# Designing a minibinder against RsmD

An arginine projects from a helix of RsmD, in a site that also takes in a strand and a connecting loop. This target, from Verrucomicrobiota, is the 16S rRNA (guanine(966)-N(2))-methyltransferase, and the binder is a 63-residue miniprotein. Every structure and binding effect here, however plausible, is computed rather than measured.

Target sequence: MRIISGTAGGLSLEVPKTVTRPTQDRVRQAVFSMLGELVPGTHVLDLFAGTGAFGLECLSRGAASAMMVDENKGACDVIRRNLAKTRLTGGIVRHSDVFRLLPLLHRDGKQFDIIFADPPYTHCDADTDFVAKLLTEEPLPALLHAESHLLVESHHFNRETKSWPGWEVLTDRNYGSTRIVWLRKLPHGIESS

Starting binder: MIELSEKTKKKLRKYFAKKYAGFDDEKAKHPEFMKFFDLNLESLVEDLYEEFKDDEELMKKLF

Structure prediction before any mutation:
Amino acid sequence: MRIISGTAGGLSLEVPKTVTRPTQDRVRQAVFSMLGELVPGTHVLDLFAGTGAFGLECLSRGAASAMMVDENKGACDVIRRNLAKTRLTGGIVRHSDVFRLLPLLHRDGKQFDIIFADPPYTHCDADTDFVAKLLTEEPLPALLHAESHLLVESHHFNRETKSWPGWEVLTDRNYGSTRIVWLRKLPHGIESS
Amino acid sequence: MIELSEKTKKKLRKYFAKKYAGFDDEKAKHPEFMKFFDLNLESLVEDLYEEFKDDEELMKKLF
């Protein structure tokens, strides 16, 4: 796995042993093609970070900070080694359960310009439940301002839900079995149709 | 959060520099590593405690 572009472009990254299905290079490339010039100077939150590839790529492309969250300590240690290897600055690694961390970030008044979420894969309707939980039951909207972007990765098998209350869907595309939904928070007082 | 002495922070920085970057004590002073260490100090200490709180020799060495 490699950083695609930016100050650490082309550097090889160590992959945690606990990551059984790393995001393909083409999916990550498509995500950053969509983001384009939005990354420089931003504060990024990478939920369920796994390899840290999205957060690390953002830092390489000039993000001011990237908080990379994973509940697996081994994954966090790998991300920490990758930060040291690339000499990227602004990386924050949080060893935590995402659903325990989100309320704490809200309490502390944290906001982010870009949030990535790749919640755990399951074989049933659990992908729908995790995505719905993140978007409607958690304080995630409070962590975004009006111009913030949320990208959610999920597997193609959960294709029935096309909208979420309070969110504008900018794109919703499939890359093989991987679905990427790009969302933006609707302005205060406006509901989605 | 517990305020750590500068002596303790120096010991921790050397420990984590070796652990994550393979740095000796002189390379532990590189600005990029010091920024990483400062930004991640709280989480690094929390993980260290969770994993090694019962390792009396290590805890005495660092704290």
């Amino acid at each position: 796995m490699r950083i695609i572009s930016g100050t650490a472009g082309g550097l090889s990254l160590e992959v945690p042993k606990t990551v059984t299905r790393p995001t393909q290079d083409r999916v990550r490339q498509a995500v950053f093609s969509m983001l384009g010039e939005l990354v420089p100077g931003t504060h990024v939150l990478d939920l369920f970070a796994g390899t840290g590839a999205f957060g690390l790529e953002c830092l390489s492309r000039g993000a001011a900070s990237a908080m990379m969250v994973d509940e697996n300590k081994g994954a966090c240690d790998v991300i920490r080694r990758n930060l040291a290897k690339t000499r990227l600055t602004g990386g924050i690694v949080r060893h935590s359960d995402v659903f325990r961390l989100l309320p704490l970030l809200h309490r502390d008044g944290k906001q982010f310009d870009i949030i990535f979420a790749d919640p755990p894969y399951t074989h049933c309707d659990a992908d729908t439940d995790f995505v719905a939980k993140l978007l409607t039951e958690e304080p995630l909207p409070a962590l975004l301002h009006a111009e913030s972007h949320l990208l959610v990765e999920s597997h193609h098998f959960n294709r029935e839900t096309k909208s979420w209350p309070g969110w504008e869907v900018l794109t919703d595309r499939n890359y093989g079995s991987t679905r990427i939904v790009w969302l933006r928070k609707l302005p205060h007082g406006i509901e989605s149709s | 959060m517990i305020e750590l002495s500068e002596k303790t922070k120096k010991k921790l920085r050397k420990y984590f520099a070796k652990k994550y970057a393979g740095f000796d004590d002189e390379k532990a002073k590189h600005p990029e590593f010091m920024k990483f260490f400062d930004l991640n100090l709280e989480s690094l200490v929390e993980d260290l405690y969770e994993e090694f709180k019962d390792d009396e020799e290590l805890m005495k060495k660092l704290f």

All mutations are in the binder. Each mutant is built on the best design so far, called the incumbent, and compared with it.

## The strand and its neighbouring helix

True or false: does changing leucine 39 to valine weaken binding?

Prediction: true, and greatly. Leu39, on the binder's second helix, rests against the target's Gly90 and Ile92. The mutant has no reliable docking position, perhaps because the shorter valine cannot reach that surface.

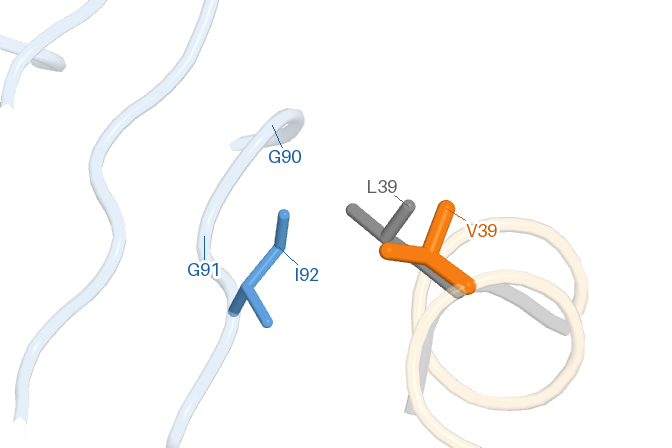
Leucine 39 to valine, overlaid on the incumbent's pose near Gly90, Gly91 and Ile92, with the old side chain gray, the new one orange and target residues blue. Only one of the repeated predictions is pictured each time, with dashes for its possible hydrogen bonds; the text follows the consensus of the predictions, so the two can differ.

How does changing lysine 19 to threonine and leucine 44 to alanine compare with the incumbent?

Prediction: it underperforms badly. Lys19, on the binder's first helix, lies near the target's like-charged Lys73, while Leu44, on the second, packs against the target's Arg80. No convincing complex emerges. Lost packing may outweigh any relief of repulsion, but neither mutation is tested alone.

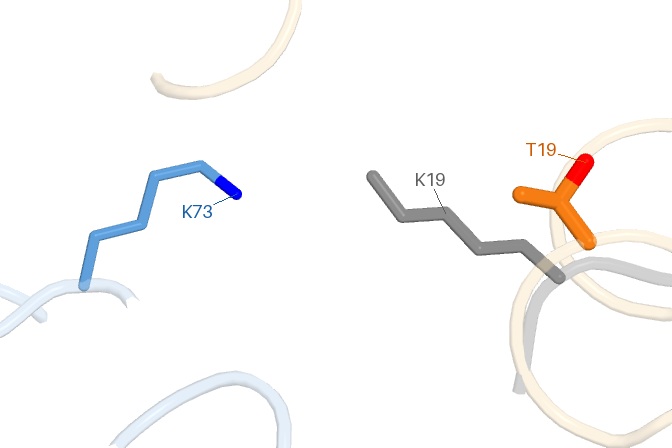
Lysine 19 to threonine, overlaid on the incumbent's pose near Lys73.

Is binding better after changing asparagine 40 to arginine and leucine 44 to glutamate?

Prediction: no, it is far worse. Asn40, on the second helix, hydrogen-bonds to the target's backbone at Gly91 and Val93. Arginine may be too long for that role, and glutamate puts charge where leucine offers nonpolar packing. Either could explain why the mutant's placement is uncertain.

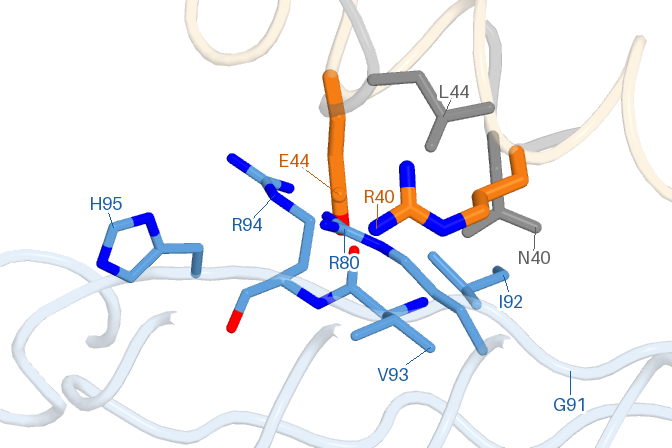
Asparagine 40 to arginine and leucine 44 to glutamate, overlaid on the incumbent's pose near Arg80 and Gly91 through His95.

What does changing glutamate 51 to aspartate do to the strength of the complex?

Prediction: it weakens it. Glu51, further along the second helix, both packs against the target's Lys73 and forms a salt bridge with it. Aspartate keeps the bridge but loses the packing, which suggests that length matters as well as charge. The starting design remains the incumbent.

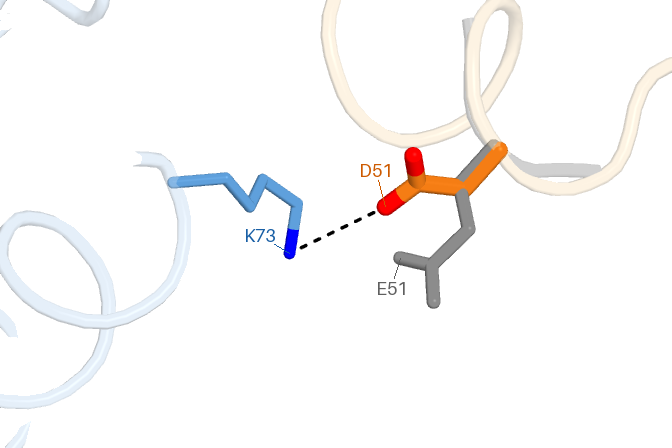
Glutamate 51 to aspartate beside Lys73.

## The loop and the helical face

Which tag fits changing glutamate 32 to aspartate and lysine 35 to glutamate: better, worse or tie?

Prediction: better. Both original residues, early in the second helix, lie against the target's Thr89. Their replacements keep that contact, while Asp32 also meets the target's Arg87 and Glu35 hydrogen-bonds to the backbone of its Gly90. Elsewhere, the binder's Phe33 gains packing on Ala84, and its Ser43 a hydrogen bond to Arg80. Added negative charge plausibly suits this arginine-rich surface, though the credit cannot be divided. Both mutations carry forward.

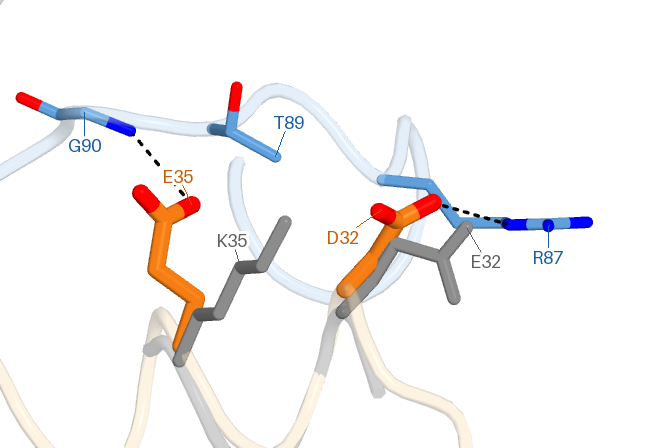
Glutamate 32 to aspartate and lysine 35 to glutamate beside Arg87, Thr89 and Gly90.

True or false: does changing phenylalanine 23 to tyrosine and leucine 44 to methionine weaken binding?

Prediction: false, it strengthens it. Phe23, in the binder's loop, grazes the target's Ala84, and tyrosine brushes Arg87 as well. Met44 packs against the target's Arg80 just as leucine does. A flexible methionine may fit more comfortably, but these small differences do not establish a cause. This mutant becomes the incumbent.

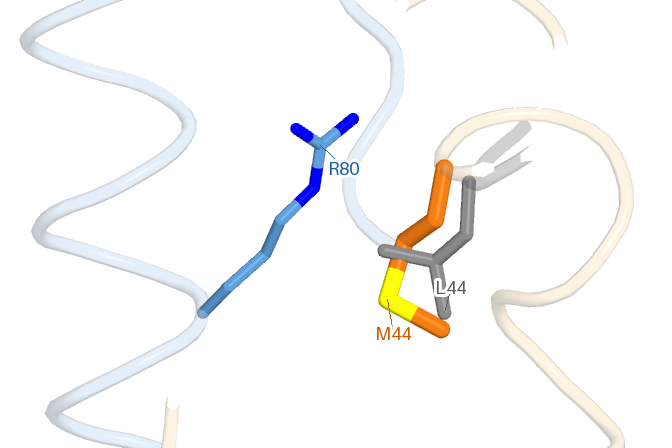
Leucine 44 to methionine beside Arg80.

How does changing glutamate 51 to alanine compare with the incumbent?

Prediction: it underperforms by a wide margin. Alanine gives up both the salt bridge and the packing with the target's Lys73, leaving only a glancing touch. Together with the aspartate mutant, this suggests that charge and reach each contribute.

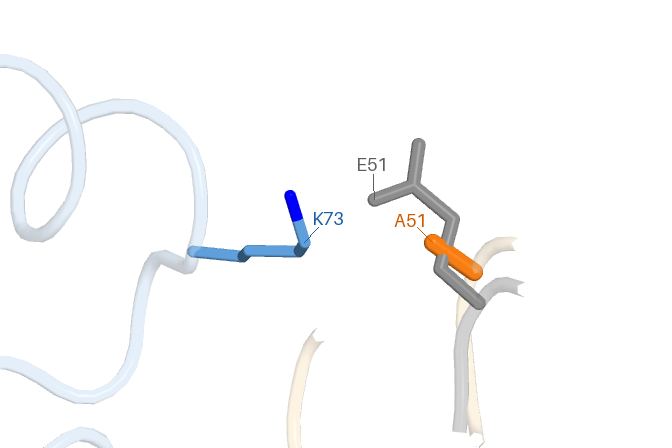
Glutamate 51 to alanine beside Lys73.

Is binding better after changing methionine 44 to tryptophan?

Prediction: no, it is worse. Tryptophan still lies against the target's Arg80, but the binder's Ser43 loses its hydrogen bond to that arginine. Farther away, Asp32 stops packing on the target's Arg87, and Glu35 loses its bond to Gly90. The bulky ring may nudge the whole helix out of place.

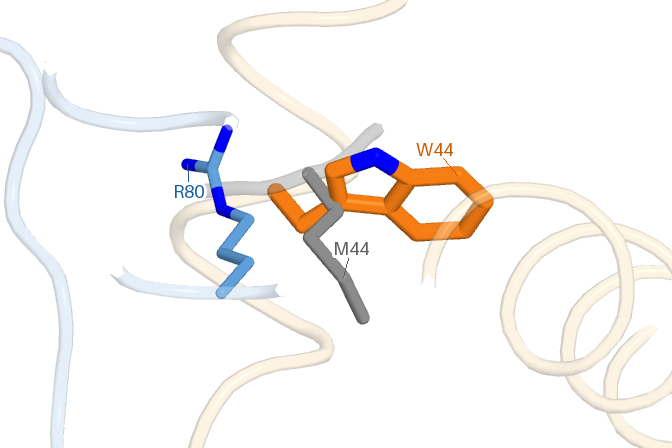
Methionine 44 to tryptophan beside Arg80.

## Around the target's arginines

What does changing histidine 30 to aspartate and aspartate 47 to asparagine do to the complex?

Prediction: it weakens it severely. His30, in the binder's loop, packs against and hydrogen-bonds to the target's Arg87. Asp47, on the second helix, forms a salt bridge with the target's Arg80, hydrogen-bonds to His95 and packs on Lys73 and His95, though it sits near the like-charged Asp77. The mutant finds no dependable pose. Neutral asparagine cannot make the salt bridge, but losing the histidine could also be responsible.

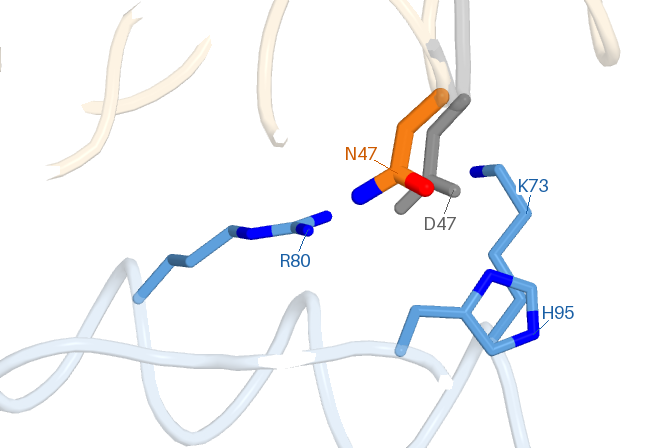
Aspartate 47 to asparagine, overlaid on the incumbent's pose near Lys73, Arg80 and His95.

Better, worse or tie: which describes changing aspartate 32 to glutamine and methionine 44 to isoleucine?

Prediction: worse, by a lot. In the incumbent, Asp32 forms a salt bridge with the target's Arg87. Glutamine touches Arg87 and Thr89 but has no charge to offer, while Ile44 still packs on the target's Arg80. The missing bridge is a plausible cause, although isoleucine's branched shape may contribute.

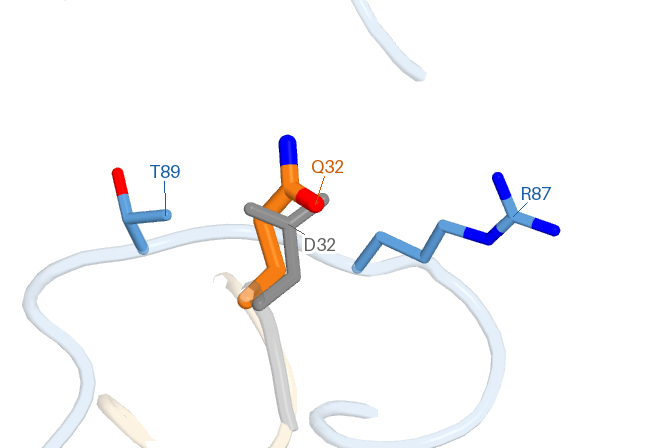
Aspartate 32 to glutamine beside Arg87 and Thr89.

True or false: does changing histidine 30 to arginine weaken binding?

Prediction: false, binding becomes stronger. Arginine keeps the packing against the target's Arg87, but loses the hydrogen bond and brings like charges together, so the contacts do not explain the gain. Arginines can stack face to face, which is one possibility. Arg30 joins the incumbent.

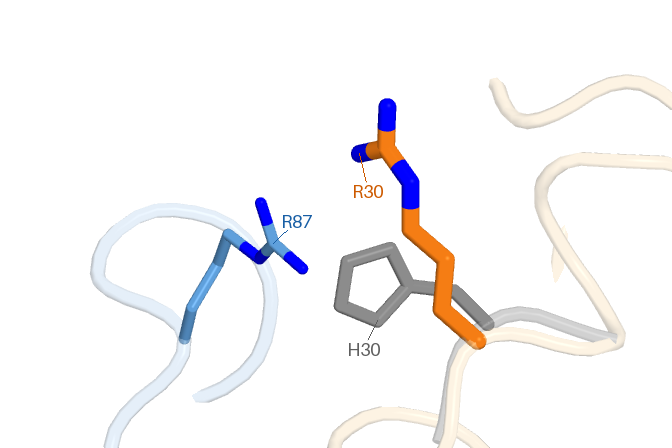
Histidine 30 to arginine beside Arg87.

How does changing tyrosine 23 to phenylalanine and arginine 30 to tyrosine compare with the incumbent?

Prediction: it falls far short. Phe23 has no lasting contact with the target, whereas Tyr23 brushes Ala84 and Arg87. Tyr30 only skims the Arg87 that arginine packs against. The binder's loop seems to lose its hold, through either mutation or both.

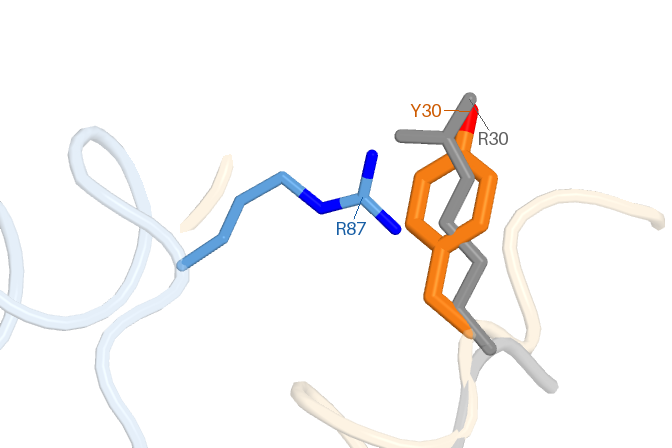
Arginine 30 to tyrosine beside Arg87.

Is binding better after changing arginine 30 to isoleucine and aspartate 47 to glutamate?

Prediction: no, it is much worse. Ile30 hardly reaches the target's Arg87. Glu47 keeps all of aspartate's contacts, yet the binder's Ser43 loses its hydrogen bond to the target's Arg80. Poorer loop packing, a longer acid disturbing its neighbour, or both may be at work.

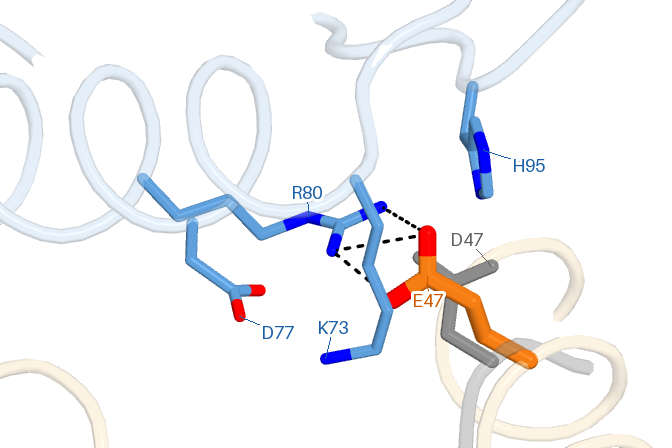
Aspartate 47 to glutamate beside Lys73, Asp77, Arg80 and His95.

## The strand backbone and the helix rim

What does changing asparagine 40 to glutamine do to the strength of the complex?

Prediction: it weakens it sharply. Glutamine offers the same amide one carbon farther out, and the mutant cannot be placed with confidence. The hydrogen bonds to the target's backbone at Gly91 and Val93 probably depend on asparagine's exact reach, since a strand has little freedom to adjust.

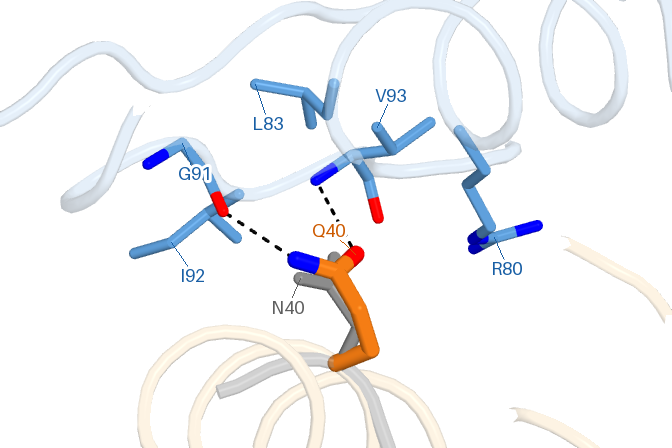
Asparagine 40 to glutamine, overlaid on the incumbent's pose near Arg80, Leu83, Gly91, Ile92 and Val93.

Which tag fits changing alanine 21 to valine: better, worse or tie?

Prediction: worse. Ala21, on the first helix, just grazes the target's Ala84. Valine packs against it, and the binder's Arg30 gains a hydrogen bond to its backbone. These added contacts do not explain the loss, though branched valine generally suits a helix less well than alanine.

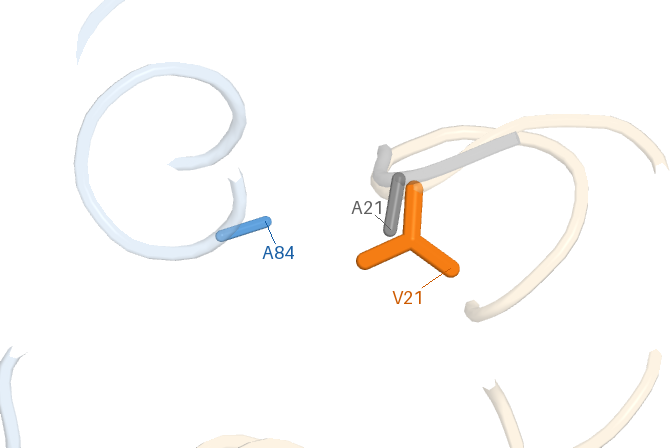
Alanine 21 to valine beside Ala84.

## What this target wants

The best design carries phenylalanine 23 to tyrosine, histidine 30 to arginine, glutamate 32 to aspartate, lysine 35 to glutamate and leucine 44 to methionine. It is predicted to bind far better than the starting design, with a confidently modelled interface.

Final binder: MIELSEKTKKKLRKYFAKKYAGYDDEKAKRPDFMEFFDLNLESMVEDLYEEFKDDEELMKKLF

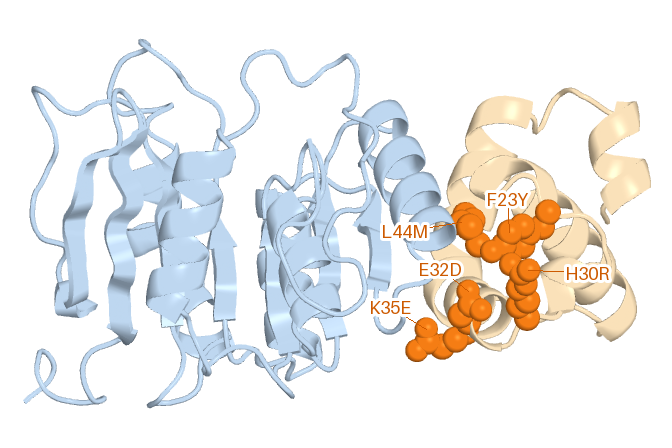
The whole final complex, with the target pale blue, the binder pale orange and side chains that differ from the start as orange spheres.

Along the target's strand, the predictions favor a binder with leucine at 39 for packing and asparagine at 40 for backbone hydrogen bonds. Around the target's Arg80, they favor keeping Asp47 for its salt bridge, with flexible, nonpolar Met44 alongside. The binder's Tyr20, Phe36 and Ser43 also contact that arginine, but are never varied. The target's Lys73 appears to need both the charge and the length of Glu51.

At the target's loop, the predictions favor Arg30 against Arg87, supported by the acidic pair Asp32 and Glu35. Support for that pair, like that for Tyr23 and Met44, comes from combined mutations.

They argue against shortening the side chain at 39 or 51, lengthening it at 40, and placing tryptophan at 44 or valine at 21. Removing the charge at 32 or 47 also looks risky, though each is tested only alongside another mutation.